# Side-chain substitutions in a minibinder against a SnoaL-like protein

The starting design is a 91-residue helical minibinder that cannot be placed with confidence on its target, a SnoaL-like domain-containing protein from Gammaproteobacteria. All structures and outcomes here are computed predictions, and none has been confirmed by experiment.

Target sequence: MNELDARIQRLEDIEQIRQLKARYFHNCDRKNISAIKRCFCPGAVHIDYGALGVFSSREDFLALYEELACHDHIVDMHHGQNAQIQWQTTTTASATWDLYFHQIDQQNKTLTQLAGYYEDEYLKQDGHWQIKRTVFRVTSTCLVQMDDTKLQLLFAGKQAPAP

Starting design: MSERERQKKLIKARRKFIRFLEKQIKKVDNEDVKAFLIVLQSDFMFGSPPFNSEELKEYVKQFNNVDKKDKKIAKKVLKKFEKLMKKYQAQ

Co-folded model of the target and the binder:
């Protein structure tokens, strides 16, 4: 592979990784389990979402995700921003992402606004990039209870980092 | 027990606690108790709990003057939280 072809391949891989993370968030918001599943490598992976849990497979994560998030009264928004993607080899890459997330719970009548960051590792297999390792940490949360006439702040603050 | 099996066990326990909180939130009438349960559930879903077991005991004491049903719910939540924290050995 000549130098120009290698540079083009790197840029294409970086764009494909951006699209991968966008598909993950898009399908989380739309509760599309099969599409979320395809964003992760099959077999052994590392998914560390802090207090939510640490999972060694996409199946274990998605079982919990379906139970917690896949309800009509739960309305999610995931917007990933500030991607810093490091292409490592033709088949490996890493990235950090900032997350702006909100969740409306129509049953408890709450709005959660949450900030955090991802530390990701990706693997390219059969021409497709997938998440091999992802770590998410919350940096701040704002939880508001809503009624017809007012908003009531229930919690706002930073999450302590893990030791 | 393998590390994978241990992690699956912890995930199940956390999931059961989140589910238990959701049921209690629906039963509670007192708005301060309900807000407390929603905050605790949110912390378990999105981040680390803000309390250790002793801090939570102190927090639950503020509900001594609510009606008996909601006070019982708050104490039951405390007991299940303490059991869960022992599994994590985080206290």
């Amino acid at each position: 592979m000549n130098e120009l072809d290698a540079r083009i391949q790197r840029l294409e891989d970086i764009e494909q990784i951006r699209q991968l993370k966008a598909r993950y968030f898009h399908n989380c918001d739309r509760k599309n389990i099969s599409a979320i599943k395809r964003c992760f490598c099959p077999g052994a992976v590392h998914i560390d979402y802090g207090a939510l849990g640490v999972f060694s497979s996409r199946e274990d994560f998605l079982a919990l995700y379906e139970e917690l998030a896949c309800h009509d009264h739960i309305v999610d928004m995931h917007h990933g921003q500030n991607a810093q993607i490091q292409w490592q080899t033709t088949t490996t890459a890493s990235a950090t992402w900032d997350l702006y997330f909100h969740q409306i719970d129509q049953q408890n009548k709450t709005l959660t606004q949450l900030a955090g960051y991802y530390e990701d590792e990706y693997l390219k297999q059969d021409g497709h990039w997938q998440i091999k390792r992802t770590v998410f940490r919350v940096t701040s949360t704002c939880l508001v209870q809503m009624d017809d006439t007012k908003l009531q702040l229930l919690f706002a603050g930073k999450q302590a980092p893990a030791p | 027990m393998s590390e994978r099996e241990r992690q699956k066990k912890l995930i199940k326990a956390r999931r059961k606690f989140i589910r238990f909180l959701e049921k209690q939130i629906k039963k509670v009438d007192n708005e301060d108790v309900k807000a407390f349960l929603i905050v605790l559930q949110s912390d378990f879903m999105f981040g680390s709990p803000p309390f250790n077991s002793e801090e939570l005991k102190e927090y639950v004491k503020q509900f001594n003057n609510v009606d008996k049903k909601d006070k019982k719910i708050a104490k039951k939540v405390l007991k299940k939280f303490e059991k869960l924290m022992k599994k994590y050995q985080a206290q």

Each trial modifies the best design so far, called the template, and is compared with it. Substitutions always refer to the binder.

## The contact faces of binder helices 1 and 2

Trial 1 makes R14M in helix 1, and predicted affinity is essentially unchanged. The binder has no reliable placement with either the charged arginine or the nonpolar methionine, and the starting design remains the template.

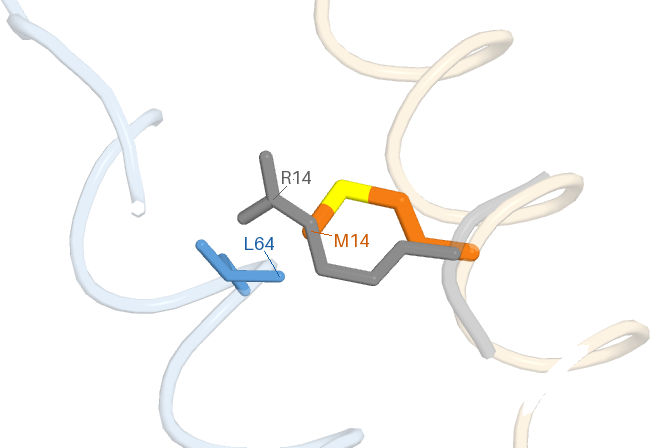
R14M near target Leu64, with the old binder overlaid on the new pose, the old side chain in gray, the new one in orange and the target in blue. The close-ups each come from a single predicted structure, whose polar contacts are dashed; the text goes by what most predictions agree on, which may be fewer bonds.

Trial 2 introduces S42H in helix 2, and the design ranks better. A defined pose emerges, in which binder His42 hydrogen-bonds to target Thr112 and rests against Thr112, Thr141 and Leu143 on the target's strands. Histidine reaches farther than serine and combines a flat ring with polar nitrogens, which plausibly suits this partly polar surface. S42H is carried forward.

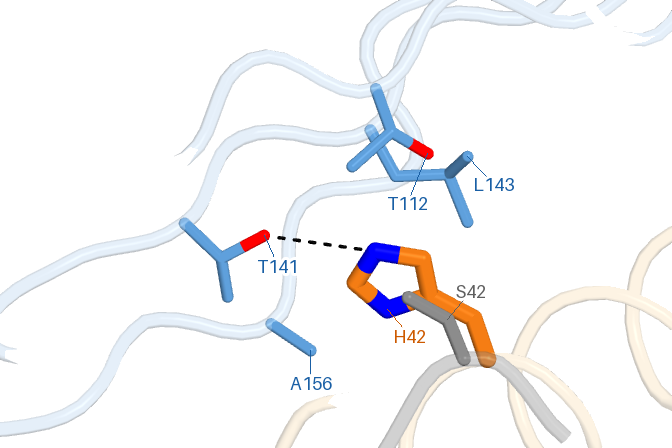
S42H with target Thr112, Thr141, Leu143 and Ala156.

In trial 3, I11H in helix 1 has a neutral predicted effect. Both side chains lie against target Gly53, so the ring appears to add nothing that isoleucine lacks. The template keeps Ile11.

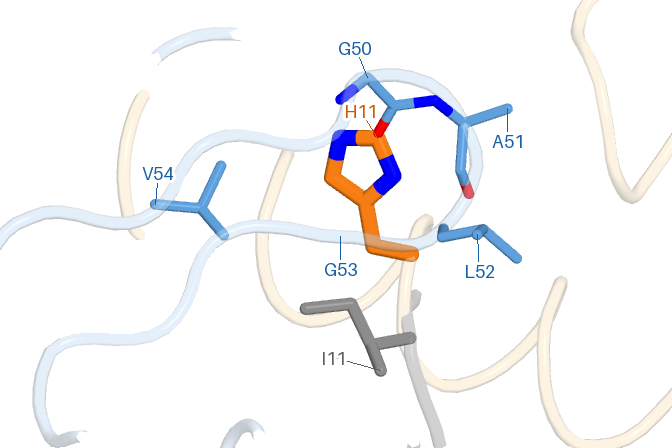
I11H beside the target segment from Gly50 to Val54.

Trial 4 combines I11Q, I38V, F44W and M45K and ranks level with the template. Binder Gln11 retains target Gly53, adds Phe55 and hydrogen-bonds to the Val54 backbone, while binder Arg4 gains a hydrogen bond to target Ser56. In helix 2, Val38 trades target Asn108 for Leu154, and binder positions 44 and 45 still only graze the surface. The added contacts bring no net predicted benefit, and the set is dropped.

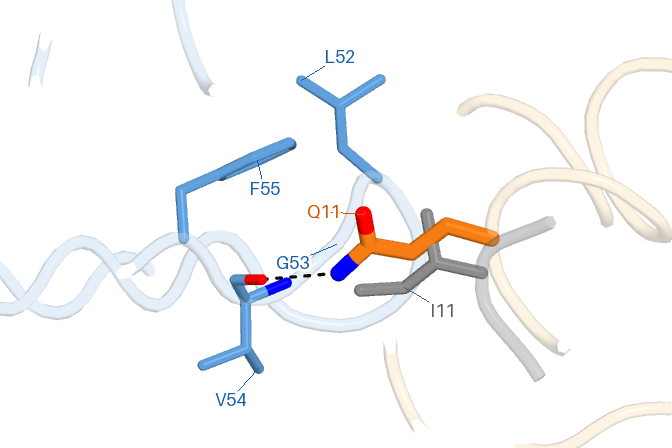
I11Q with target Leu52, Gly53, Val54 and Phe55.

## Binder helix 1 and the end of helix 2

With Q7L, R14H, G47D and S48R in trial 5, predicted affinity falls. The pose becomes uncertain, so only the old contacts can be interpreted. Binder Gln7 lies against target Val54, and binder Arg14 contacts target Ala51 and Leu52 and hydrogen-bonds to their backbone. Histidine may be too short to make those bonds, or replacing the flexible Gly47 may strain the binder's loop. The trial cannot separate these possibilities, and nothing is kept.

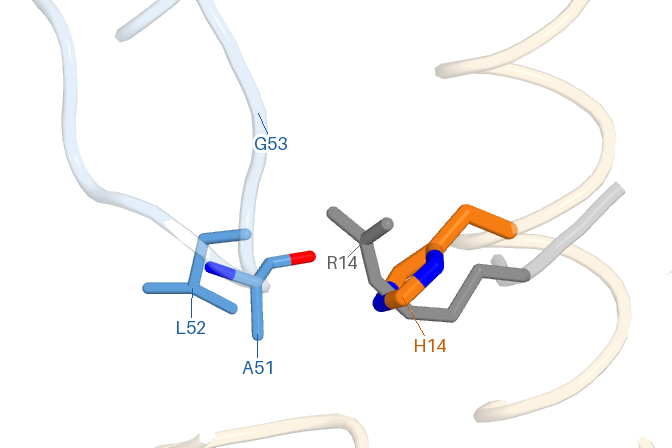
R14H with target Ala51, Leu52 and Gly53.

Trial 6 applies R4K, R19Y, D43E and F44M, and the ranking holds steady. Binder Tyr19 gives up the arginine's salt bridge to target Glu67 and finds no lasting partner, while the other three positions remain marginal to the interface. That salt bridge therefore seems dispensable, at least in this combination. The template stands.

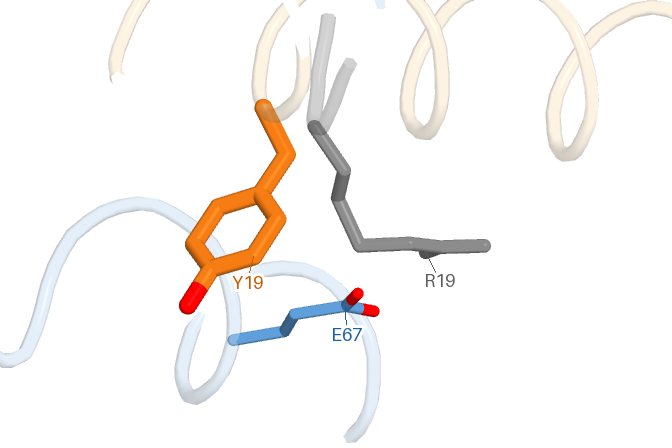
R19Y with target Glu67.

Trial 7, comprising I11V, R19M, I38V and F46L, ranks far worse and is discarded. The variant has no dependable pose. In the template, binder Phe46 sits against target Phe101 and Leu114, a hydrophobic patch that the smaller leucine may fill poorly. Earlier trials tolerate I38V and other changes at positions 11 and 19, which casts suspicion on F46L without isolating it.

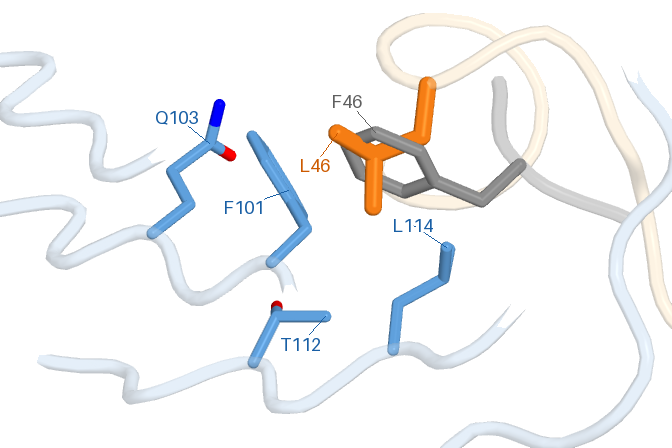
F46L with target Phe101, Gln103, Thr112 and Leu114.

In trial 8, the combination of I25S, D43W, F44V and F46L underperforms in silico. The placement is again unresolved, and the template is retained. Of the four original residues, only Phe46 makes substantial target contact. This strengthens the inference that its aromatic ring matters, although the other substitutions could disturb the binder's own fold.

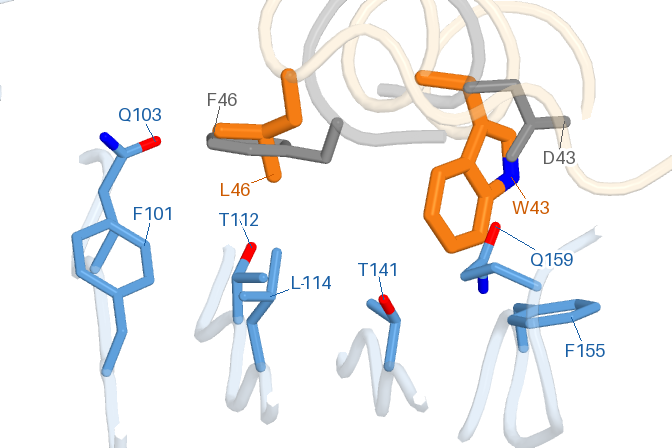
F46L and D43W with target residues including Phe101, Leu114, Thr141 and Phe155.

## Around target Leu52, Asn108 and Thr141

Trial 9 makes R14K alone, and predicted affinity rises. Binder Lys14 preserves the hydrogen bonds to the backbone of target Ala51 and Leu52 but sheds arginine's packing against them. Elsewhere, binder Gln41 gains a hydrogen bond to target Asn108, and binder His42 loses its packing against target Thr141. The compact amine may fit the backbone site more easily, though the contacts do not clearly explain the gain. Lys14 joins the template.

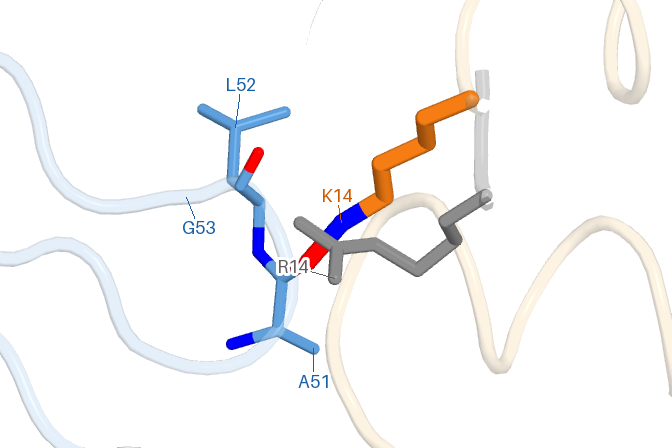
R14K with target Ala51, Leu52 and Gly53.

For I38L in trial 10, the predicted effect is positive. Isoleucine at this helix 2 position meets only target Asn108, whereas leucine also reaches Thr110 and Leu154. Leucine branches farther from the backbone than isoleucine or valine, which probably helps it span these residues. Binder Ala35 and Phe46 gain contacts with target Leu154 and Thr112, respectively, and binder Glu22 takes over from Gln41 in hydrogen-bonding to target Asn108. I38L is kept.

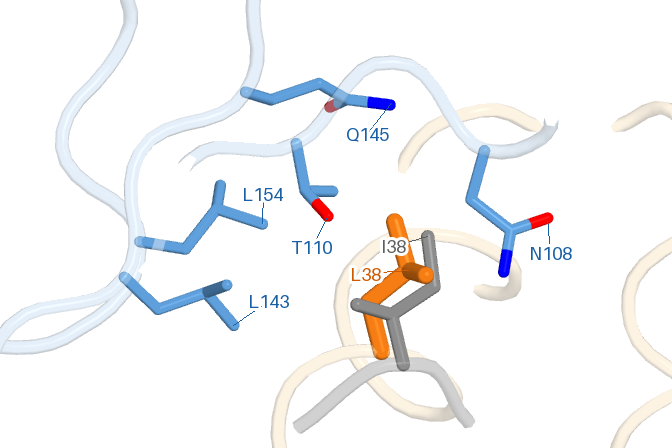
I38L with target Asn108, Thr110, Leu143, Gln145 and Leu154.

Trial 11 brings together R15K, I18A, I25A and H42E, and predicted affinity falls sharply. No trustworthy pose remains. In the template, binder Arg15 forms a salt bridge with target Glu67, binder Ile18 covers target Leu68, and binder His42 engages target Thr112, Thr141 and Leu143. Exchanging that ring for a negative charge is a likely cost, given trial 2, but the two alanines also remove hydrophobic bulk. All four are rejected.

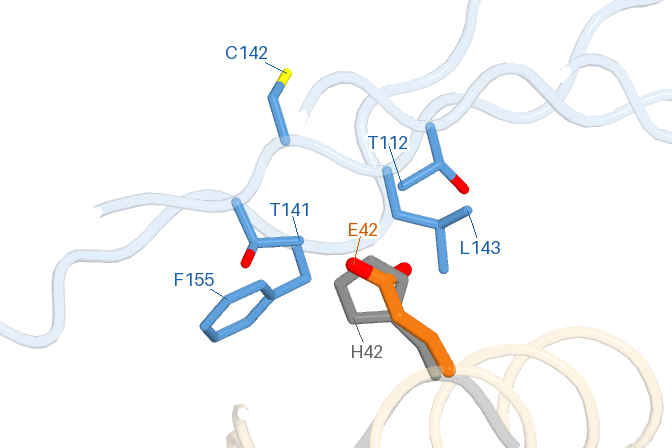
H42E with target Thr112, Thr141, Cys142, Leu143 and Phe155.

In trial 12, the design with I11V, K26N, S48I and E58N outperforms the template in silico and replaces it. In the binder's loop, Ser48 has no stable partner, whereas Ile48 nestles against target Val138, Thr141, Lys158 and Gln159. Binder Val11 keeps target Phe55 and adds Asp60 and Leu64. Binder Asn26 only brushes the target, and Asn58 in helix 3 makes no sustained contact. Helix 1 gains further contacts, while His42 loses its hydrogen bond to target Thr112. Broader packing at positions 48 and 11 is a reasonable explanation, but neither substitution is tested alone.

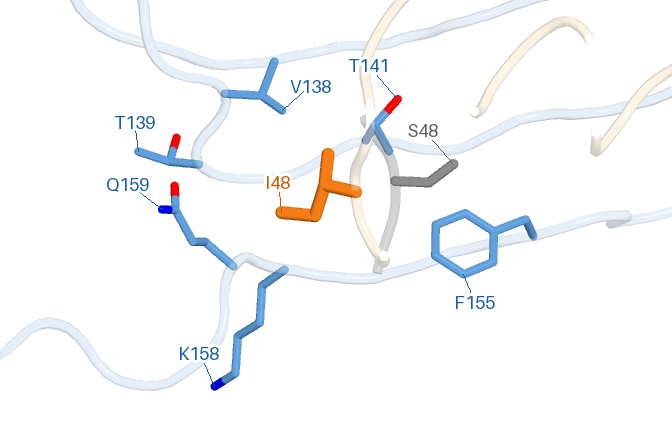
S48I with target residues including Val138, Thr141, Lys158 and Gln159.

## The polar patch at target Asp105 and the binder's periphery

Trial 13 introduces K14A, E22D, Q41M and M45A, with a strongly negative predicted effect. Binder Ala14 loses the hydrogen bond to the target Leu52 backbone and the contact with Leu64, while binder Ala45 no longer reaches target Leu68. Binder Asp22 preserves hydrogen bonds to target Gln107 and Asn108, and position 41 stays peripheral. Binder Gln7 and Ile18 also lose contacts, and new packing against target Phe155 does not compensate. The two truncations to alanine are the likeliest causes, and the set is discarded.

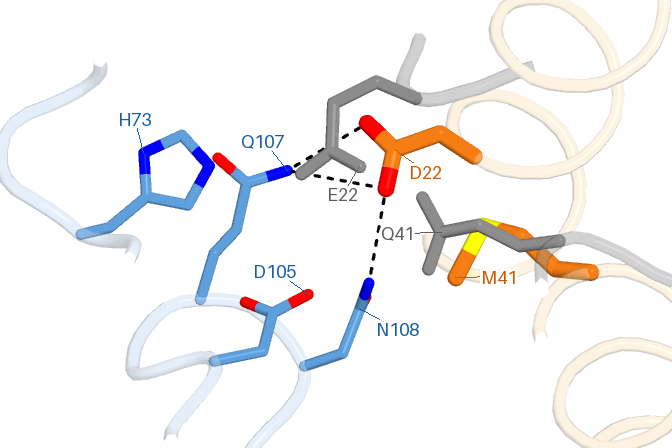
E22D and Q41M with target His73, Asp105, Gln107 and Asn108.

Trial 14 combines E22Q, K34R, A35S and P49L and ranks better. Binder Gln22 still hydrogen-bonds to target Asn108 but removes a negative charge from beside Asp105. Binder Arg34 hydrogen-bonds to target Gln145 and the Asn108 backbone, where lysine only skims Gln145. Binder Ser35 remains marginal, and Leu49 gives up proline's packing against target Phe155. Reduced repulsion and the added hydrogen bonds may both contribute, and all four substitutions are carried forward.

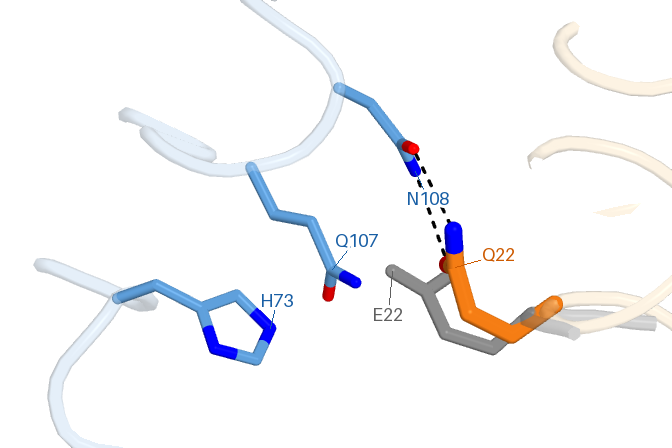
E22Q with target His73, Gln107 and Asn108.

In trial 15, Q41R leaves predicted affinity about where it is. This helix 2 residue exchanges a hydrogen bond to target Asn108 for a salt bridge with Asp105. The two polar interactions appear to be of similar value, and the template keeps Gln41.

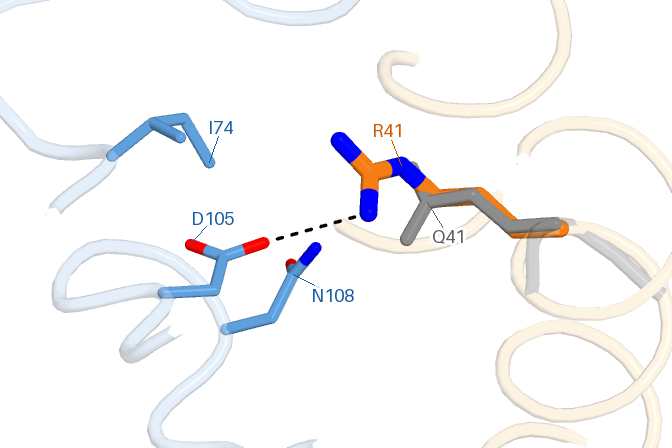
Q41R with target Ile74, Asp105 and Asn108.

Trial 16 makes Y59H in helix 3, with no appreciable change in rank. Neither side chain holds a persistent contact with the target, which is consistent with that result. The substitution is not adopted.

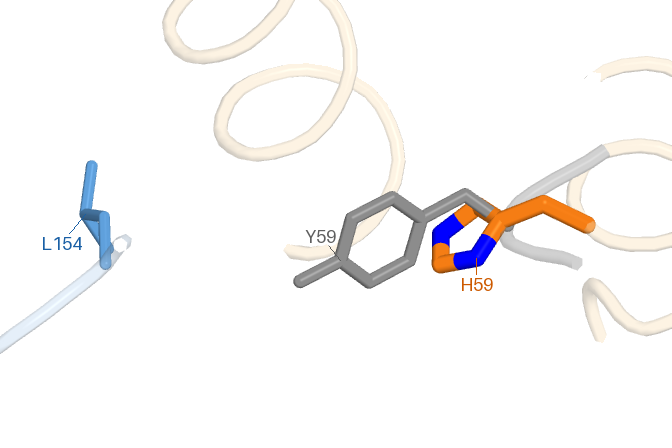
Y59H with target Leu154.

## The assembled interface

The best design is the one from trial 14. It ranks far better than the start, has a confidently predicted interface, and carries I11V, R14K, E22Q, K26N, K34R, A35S, I38L, S42H, S48I, P49L and E58N.

Final design: MSERERQKKLVKAKRKFIRFLQKQINKVDNEDVRSFLLVLQHDFMFGILPFNSEELKNYVKQFNNVDKKDKKIAKKVLKKFEKLMKKYQAQ

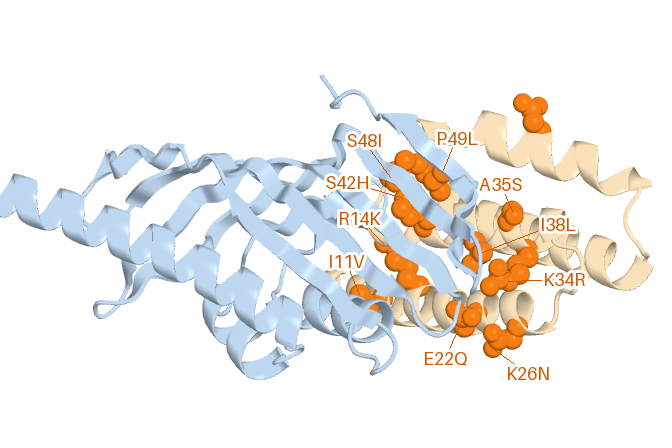
The final complex, with the target in pale blue, the binder in pale orange and the side chains that differ from the start as orange spheres.

The predictions favor three binder residues on the strength of single substitutions. His42 sets a polar ring against target Thr112, Thr141 and Leu143. Leu38 spans target Asn108, Thr110 and Leu154, and Lys14 extends a hydrogen-bond donor to the target backbone at Leu52.

Evidence from combined substitutions is less direct. It favors an aromatic binder Phe46 against target Phe101 and Leu114, with nonpolar packing from binder Val11 on target Phe55, binder Ile18 and Met45 on target Leu68, and binder Ile48 on target Val138 and Thr141. Near target Asn108, it favors a neutral amide at binder position 22 and arginine at 34. Binder Arg15 and Arg19 both pair with target Glu67, although Arg19 appears replaceable.

The predictions disfavor combinations that cut binder positions 14, 18 or 45 to alanine or remove the rings at 42 or 46, and they suggest avoiding negative charge beside target Asp105.